The target was a DUF1330 domain-containing protein from Pseudomonadota.

Target sequence: MADKPAYILVDVDIHNPEIYEDYKQKVVPIVTAFRGEYIARGGTLDVIQDELWHPTRLVLLKFPSVAQAKAFVNSPEYAPVKQMRLDNSSGTLVIIEGC

Starting binder sequence: SNVDYDEVIDLAKMVYRNAKGDIDIFLDKIRQLADILYELLDEEEDPELRKMAIKAIKMAEDYLENPDDYDNTYAAFDIMYDTYSLIDEILQSQ

Backbone model:
């Protein structure tokens, strides 16, 4: 039986672009190892309404399930790479159960 | 004859997750990973993918030859990461 897909939505304000570029390269193979897929990655935004927050750079990842998305986020493999993001940006990361 | 990419990923995961554990289990996972990476190399014709497989194998073999030269956690991460990078590149090329 197929699980509902899950998505990770990240809004990120990059503080250290050169270091963050290294993060962007390092994280990709780990996402793949957890069966994640980039749906959008820093594409141009057309902000229609921003009363709750003003998005700056959005990343949308798709995973086979909420469990798999959580496994990626909480993995020991991701932890040191995640720290690169946390140290060099501000933002929000949310896991969304899809349909 | 075809290598199971999920098995390669699982072995790489186990290498990293055993870096601070029982040394015999850690070494065994590295050897198993190297063996399956050699199988992958033997079947791969793309020169760039072959280079990536050789790099991952070299990391594992360099550790096994001189373990005392390395921090186990850093070495395990590098072995795992090079393996993950290879599999990611293979999957993107399909």
């Amino acid at each position: 039986m197929a699980d509902k897909p899950a998505y990770i939505l990240v809004d990120v304000d990059i503080h250290n672009p050169e270091i963050y570029e290294d993060y962007k390269q390092k994280v990709v193979p780990i996402v793949t190892a957890f069966r994640g897929e980039y749906i959008a990655r820093g594409g141009t935004l057309d902000v229609i309404q921003d009363e709750l927050w003003h998005p700056t750079r959005l990343v949308l990842l798709k995973f086979p399930s909420v469990a798999q998305a959580k496994a990626f986020v909480n993995s020991p493999e991701y932890a040191p790479v995640k720290q690169m993001r946390l140290d060099n940006s501000s933002g929000t990361l949310v896991i969304i159960e899809g349909c | 004859s075809n290598v199971d990419y999920d098995e390669v990923i699982d072995l790489a995961k186990m290498v990293y997750r055993n870096a601070k554990g029982d040394i015999d289990i850690f070494l065994d996972k590295i050897r198993q990973l190297a063996d399956i990476l050699y199988e992958l190399l033997d079947e791969e014709e793309d020169p760039e993918l072959r280079k990536m497989a050789i790099k991952a194998i070299k990391m594992a073999e360099d550790y096994l030859e001189n373990p005392d030269d390395y921090d186990n956690t850093y070495a395990a991460f590098d072995i795992m990461y090079d393996t993950y990078s290879l599999i990611d590149e293979i999957l993107q090329s399909q």

All structures and binding outcomes described here were computed predictions, and none was measured.

## Design 1

With p.Tyr74Lys, the modelled complex seemed far more tightly bound than the starting one. Binder position 74, on helix 4, made no lasting contact with the target as either tyrosine or lysine, so the contacts did not explain the gain. Lysine may have suited the binder's own helix or surface charge better. This design became the current lead.

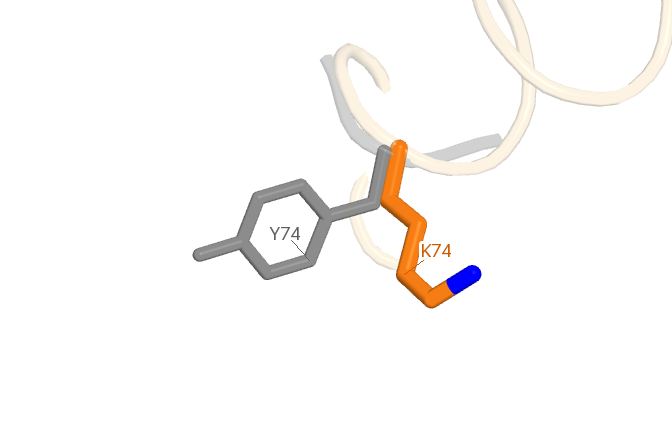
The p.Tyr74Lys site, with the old side chain gray and the new one orange; target residues, blue in close-ups, were too distant to draw. Dashes in these pictures mark polar contacts in a single prediction; the text goes by what most predictions agree on, which may be fewer bonds.

## Design 2

Variant p.Phe77Tyr + p.Met80Arg gave a large loss in predicted affinity. On helix 4 of the current lead, Phe77 had rested on target Pro80, and Met80 on target Glu77. The variant could not be placed reliably on the target. Both replacements added polarity, which may have disturbed that packing, but their effects were not separated.

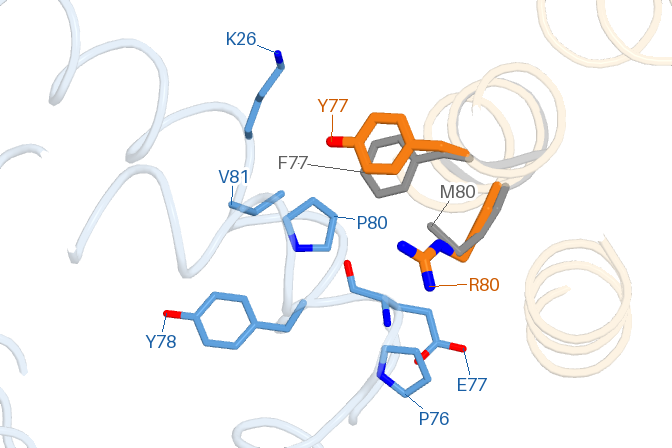
The p.Phe77Tyr + p.Met80Arg variant laid onto the earlier pose, near target Pro76, Glu77, Pro80 and Val81.

## Design 3

Put simply, p.Phe77Ile was predicted to make the binder stick much less tightly. Binder Phe77 had lain against target Pro80, whereas the isoleucine variant had no dependable binding pose. Hydrophobicity alone was apparently insufficient: a flat aromatic face probably covered the proline ring better than a short, branched side chain.

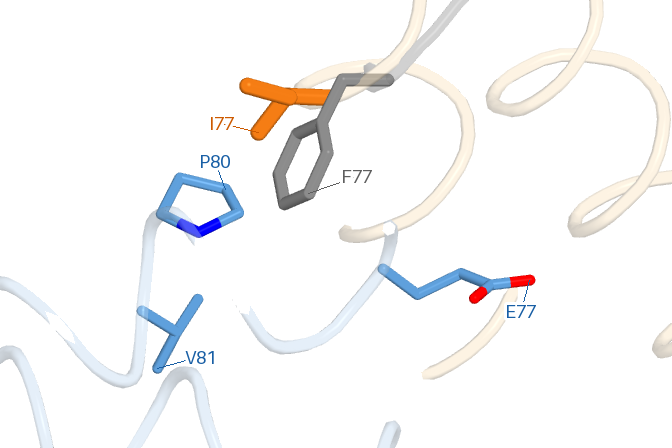
The p.Phe77Ile replacement beside target Glu77, Pro80 and Val81.

## Design 4

The p.Arg17Val + p.Phe77Trp variant's computed affinity stayed about level with the current lead. On binder helix 1, Arg17 had packed against target Pro76 and formed a salt bridge with target Glu77; valine only grazed the proline. Binder Trp77 kept the contact with target Pro80, reached target Val81 and hydrogen-bonded to the backbone of target Glu77. That glutamate also gained a salt bridge from binder Lys13 and a hydrogen bond from binder Tyr84. Gains and losses may have cancelled, and neither replacement was kept.

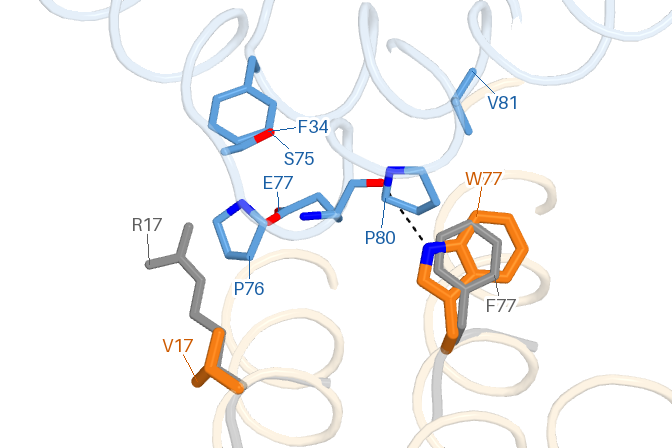
The p.Arg17Val + p.Phe77Trp replacements with target Pro76, Glu77, Pro80 and Val81.

## Design 5

The binder received p.Tyr81Leu + p.Asp88His, and the predicted outcome was an improvement. On helix 4, Leu81 gave up tyrosine's hydrogen bond to the backbone of target Lys26 but packed against target Ile30 as well as Lys26 and Pro29. Binder His88 preserved aspartate's contacts with target Pro29 and Thr32, including the hydrogen bond to the threonine, and added target Val28. Binder Phe77 also reached target Val81.

Broader nonpolar contact with the target helix plausibly helped, though this comparison could not divide the credit. Both replacements joined Lys74 in the current lead.

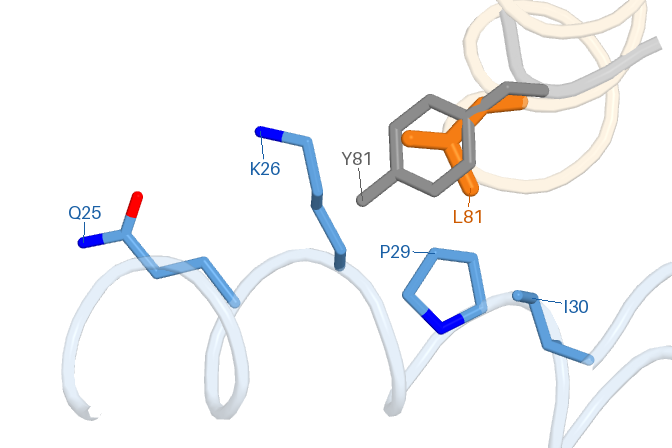
The p.Tyr81Leu replacement against target Gln25, Lys26, Pro29 and Ile30.

## Design 6

With p.Tyr16Thr + p.Leu81Tyr, the predicted complex seemed far more loosely bound. On binder helix 1, Thr16 still met target Pro76 and Glu77, as tyrosine had. Binder Tyr81 retained target Lys26 and Pro29 but lost Ile30, while binder Tyr84 picked up target Glu77. These modest differences did not readily explain so large a drop, although threonine presumably covered less of the target loop.

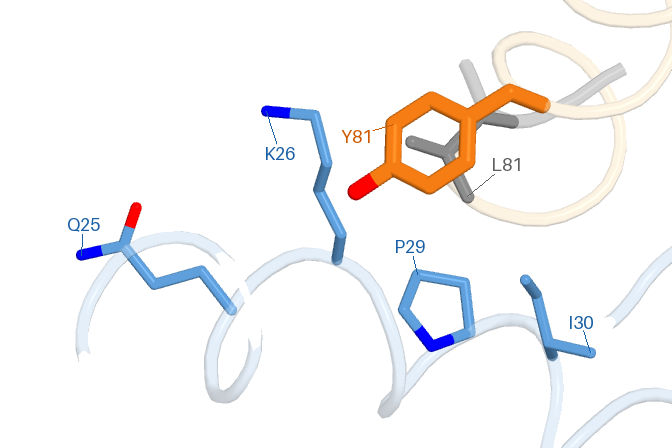
The p.Leu81Tyr replacement beside target Gln25, Lys26, Pro29 and Ile30.

## Design 7

Variant p.Ile9Met + p.Leu81Val showed a steep loss of predicted affinity. Ile9, on binder helix 1, had touched target Ala33, and binder Leu81 had spanned target Lys26, Pro29 and Ile30. No trustworthy pose emerged for the variant. Valine's shorter reach and lower helix propensity offered one explanation, but the flexible methionine could also have contributed.

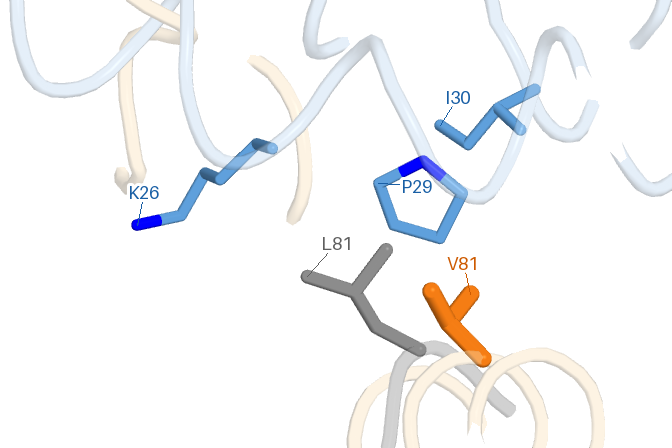
The p.Ile9Met + p.Leu81Val variant overlaid on the earlier pose, showing p.Leu81Val near target Lys26, Pro29 and Ile30.

## Design 8

In short, p.Tyr16Arg + p.Tyr84His was expected to weaken the binder's hold greatly. Binder Tyr16 had covered target Pro76 and Glu77, while Tyr84, on binder helix 4, had sat against target Pro29, Ile30 and Ala33. The variant's placement was uncertain. A flexible cation and a smaller polar ring may have been poor substitutes on these proline-containing surfaces.

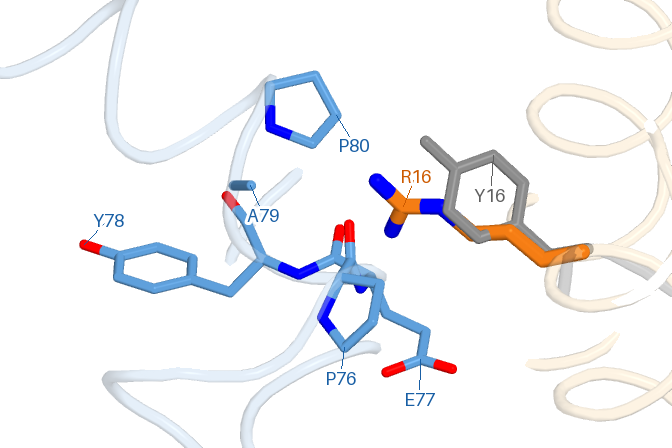
The p.Tyr16Arg replacement mapped onto the earlier pose, near target Pro76, Glu77 and Pro80.

## Design 9

The p.Asp6Glu + p.Ser85Phe variant's modelled affinity sank far below the current lead. Binder Asp6, on helix 1, had formed a salt bridge with target Arg35, and binder Ser85, on helix 4, had lain against target Pro29. The new contacts could not be assigned with confidence. Phenylalanine may have crowded the proline, although the longer glutamate might also have upset the salt bridge.

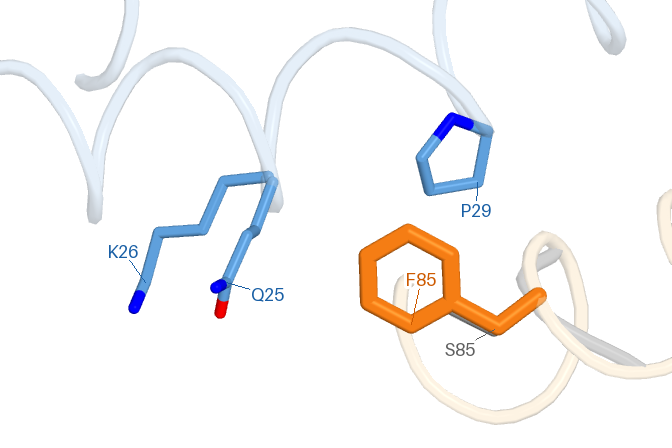
The p.Ser85Phe replacement superposed on the earlier pose, with target Gln25, Lys26 and Pro29.

## Design 10

The replacements p.Phe77Gln + p.Leu91Lys were made, and predicted binding declined sharply. Binder Phe77 had covered target Pro80 and Val81, whereas binder Leu91, late in helix 4, had only brushed target Thr32. The variant lacked a reliable pose. Loss of the aromatic ring was a plausible cause, in keeping with design 3, but the lysine was not tested alone.

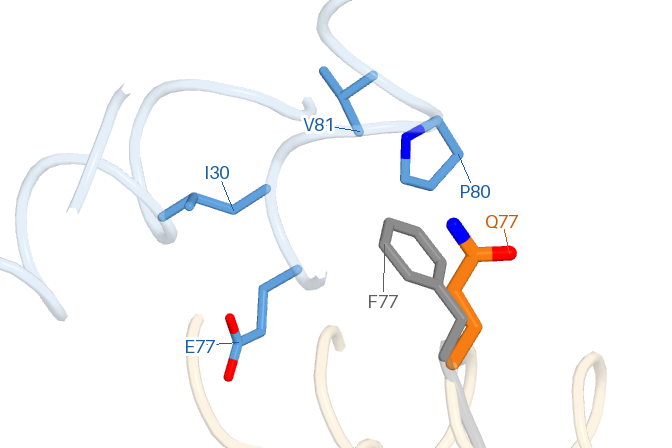
The p.Phe77Gln replacement with target Ile30, Glu77, Pro80 and Val81.

## Design 11

With p.His88Leu, the computed complex looked much more loosely bound. Binder His88 had contacted target Val28, Pro29 and Thr32 and hydrogen-bonded to the threonine. Leucine retained only a glancing contact with target Pro29. Since aspartate and histidine had both made the hydrogen bond, this position appeared to need a polar partner for target Thr32.

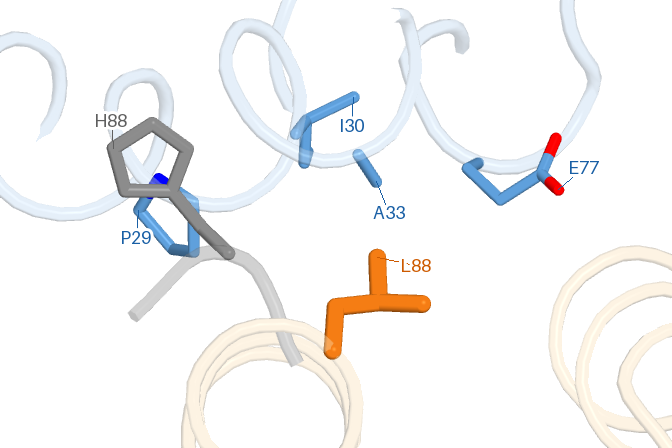
The p.His88Leu replacement, with the old binder laid onto the new pose, near target Pro29, Ile30, Ala33 and Glu77.

## Design 12

Variant p.Leu81Trp + p.Tyr84Trp brought a large predicted affinity loss. Binder Leu81 and Tyr84, about a helical turn apart, had shared target Pro29 and Ile30. With tryptophan at both positions, no convincing arrangement was found. The bulky indoles may have kept the binder and target helices from fitting closely.

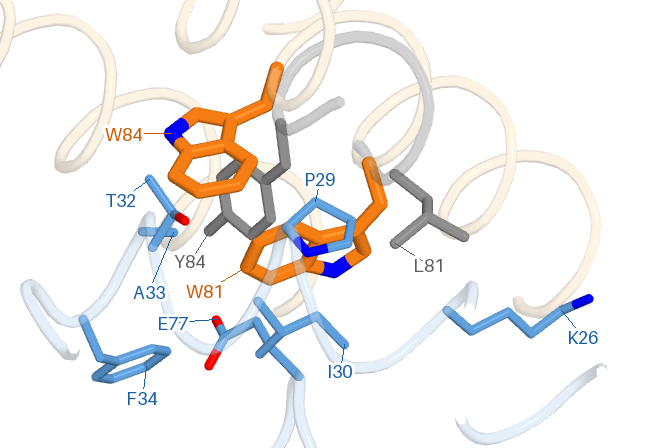
The p.Leu81Trp + p.Tyr84Trp variant laid onto the earlier pose, near target Lys26, Pro29, Ile30, Ala33 and Glu77.

## Design 13

Put simply, p.Arg17Lys + p.Ser85Val made the binder stick far less tightly in the prediction. Binder Arg17 had engaged target Pro76 and Glu77, and binder Ser85 had touched target Pro29; the variant's pose was unresolved. Lysine kept the charge but shortened the reach, while valine added branching where a small residue had fitted. Either could have been responsible.

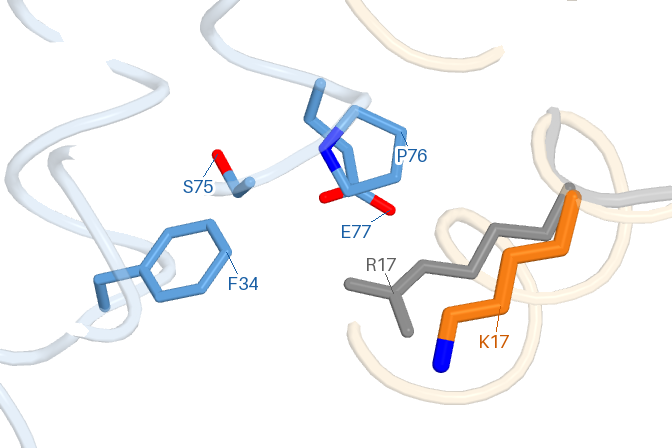
The p.Arg17Lys replacement overlaid on the earlier pose, with target Phe34, Ser75, Pro76 and Glu77.

## Design 14

The p.Tyr16Leu + p.Leu81Val variant's expected affinity fell far below the current lead. Binder Tyr16 had packed against target Pro76 and Glu77, and binder Leu81 against target Lys26, Pro29 and Ile30. The variant could not be positioned with confidence. Both new side chains were hydrophobic but smaller, suggesting that size and shape mattered at one or both sites.

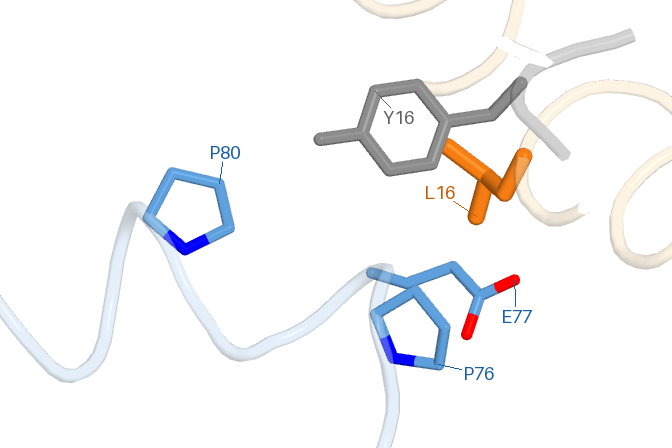
The p.Tyr16Leu replacement mapped onto the earlier pose, beside target Pro76, Glu77 and Pro80.

## Design 15

A single replacement, p.Leu81Tyr, was made, and the computed outcome was a decline in binding. Tyrosine hydrogen-bonded to the backbone of target Gln25 and Lys26 but lost leucine's contact with target Ile30, and binder Phe77 lost target Val81. In this background, the hydrogen bonds apparently did not repay the lost packing. The decline was milder than in design 6, suggesting that p.Tyr16Thr had carried its own cost there.

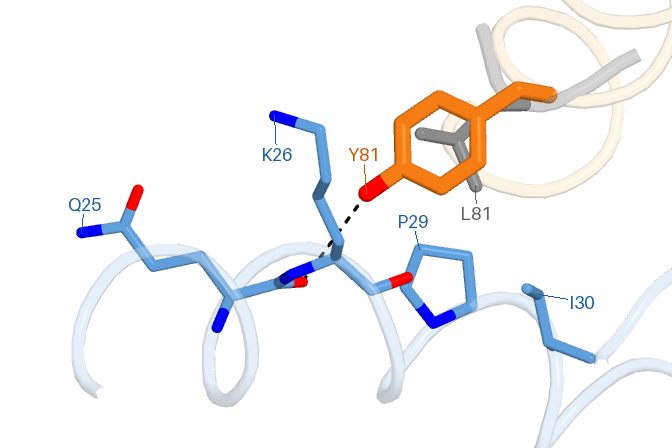
The p.Leu81Tyr replacement next to target Gln25, Lys26, Pro29 and Ile30.

## Design 16

With p.Arg17Lys alone, the modelled complex seemed far more loosely bound. Arginine's packing against target Pro76 and salt bridge with target Glu77 disappeared, lysine found no stable partner, and the binder shifted on the target. Positive charge alone seemed insufficient, perhaps because the flat guanidinium group could pack and pair at once. Design 4 had tolerated losing this arginine, but alongside Trp77 and new bonds to target Glu77.

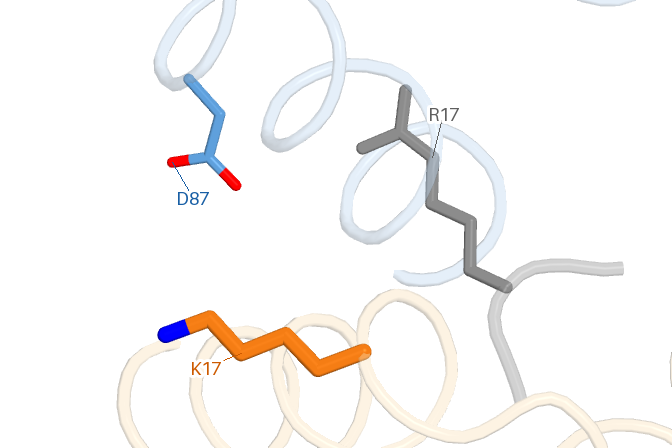
The p.Arg17Lys replacement, with the old binder laid onto the new pose, near target Asp87.

## Design 17

Variant p.Leu81Trp + p.His88Asp produced a heavy loss in predicted affinity. Binder Trp81 hydrogen-bonded to the backbone of target Lys26 and still met Pro29, but missed target Ile30. Binder Asp88 held the hydrogen bond to target Thr32 while losing target Val28 and Pro29. Reduced nonpolar packing was a likely cause, though neither replacement was isolated.

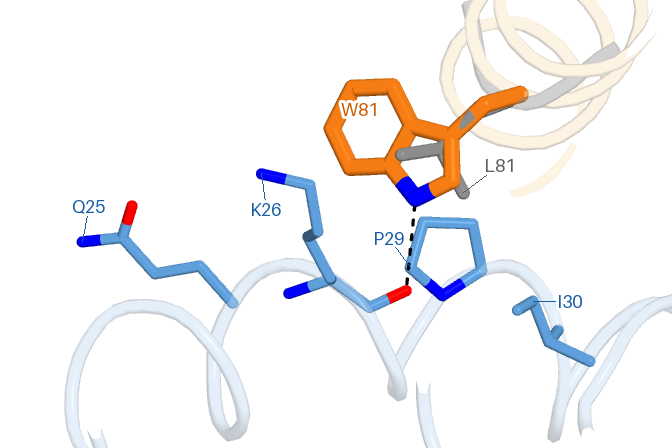
The p.Leu81Trp replacement beside target Gln25, Lys26, Pro29 and Ile30.

## Design 18

The p.Leu81Tyr + p.Tyr84Phe variant's predicted affinity rose above the current lead. Binder Phe84 kept tyrosine's contacts with target Pro29, Ile30 and Ala33 and added target Glu77. Binder Tyr81 now hydrogen-bonded to the backbone of target Lys26 without giving up target Ile30, although binder Phe77 lost target Val81.

Because p.Leu81Tyr alone had been unfavorable in design 15, the difference pointed to p.Tyr84Phe. Removing the hydroxyl may have let the ring settle better on a largely nonpolar patch. Both replacements were carried into the current lead.

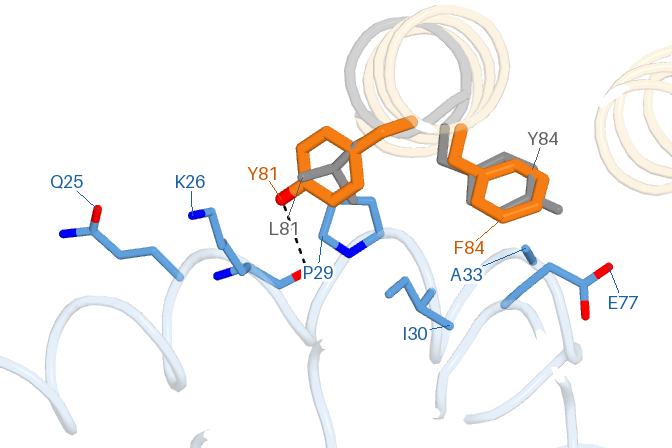
The p.Leu81Tyr + p.Tyr84Phe replacements with target Lys26, Pro29, Ile30, Ala33 and Glu77.

## Design 19

In short, p.Lys13Met was predicted to leave the binder sticking about as before. Lys13, on binder helix 1, had hydrogen-bonded to the backbone of target Ala33 and lain against target Phe34 and Glu77. Methionine packed against the same residues without the hydrogen bond, apparently an even trade. The replacement was not kept.

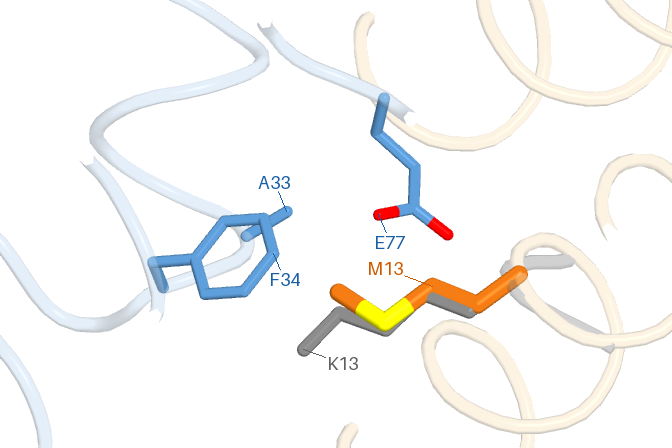
The p.Lys13Met replacement among target Ala33, Phe34 and Glu77.

## What the predictions favored

Design 18 was the best overall, with predicted binding far stronger than the start. It carried p.Tyr74Lys + p.Tyr84Phe + p.Asp88His, position 81 having returned to tyrosine.

Final binder sequence: SNVDYDEVIDLAKMVYRNAKGDIDIFLDKIRQLADILYELLDEEEDPELRKMAIKAIKMAEDYLENPDDYDNTKAAFDIMYDTFSLIHEILQSQ

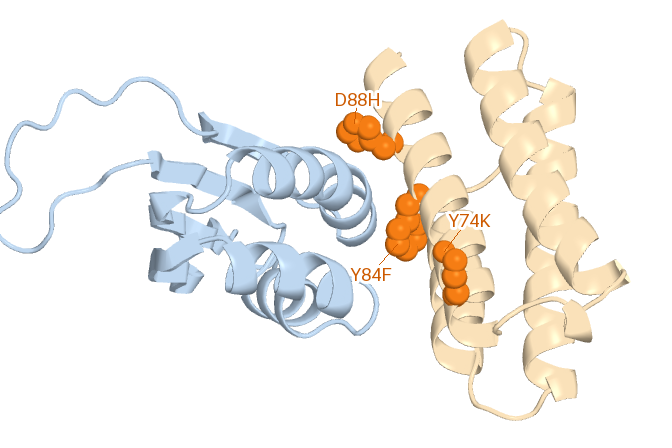
The whole final complex, with the target pale blue, the binder pale orange and side chains differing from the start as orange spheres.

Against the target helix from Lys26 to Ala33, the predictions favored close packing by binder helix 4. The preferred binder residues were phenylalanine at 84 and histidine at 88, the latter combining packing with a hydrogen bond to target Thr32. Binder position 81 did best when it reached target Ile30, as leucine beside binder Tyr84 or as tyrosine beside binder Phe84.

Around target Pro76, Glu77 and Pro80, they favored aromatic rings at binder positions 16 and 77 and a salt-bridging arginine at 17. Binder position 13 accepted a long side chain, either lysine or methionine. Away from the interface, lysine was strongly preferred to tyrosine at binder position 74, for reasons the contacts did not reveal.

The clearest binder residues to avoid were Ile77, Lys17 and Leu88, each costly alone. Valine or tryptophan at 81, histidine or tryptophan at 84, larger residues at 85, and Tyr77 with Arg80 were also disfavored, but they appeared only in paired replacements, so their individual effects remained uncertain.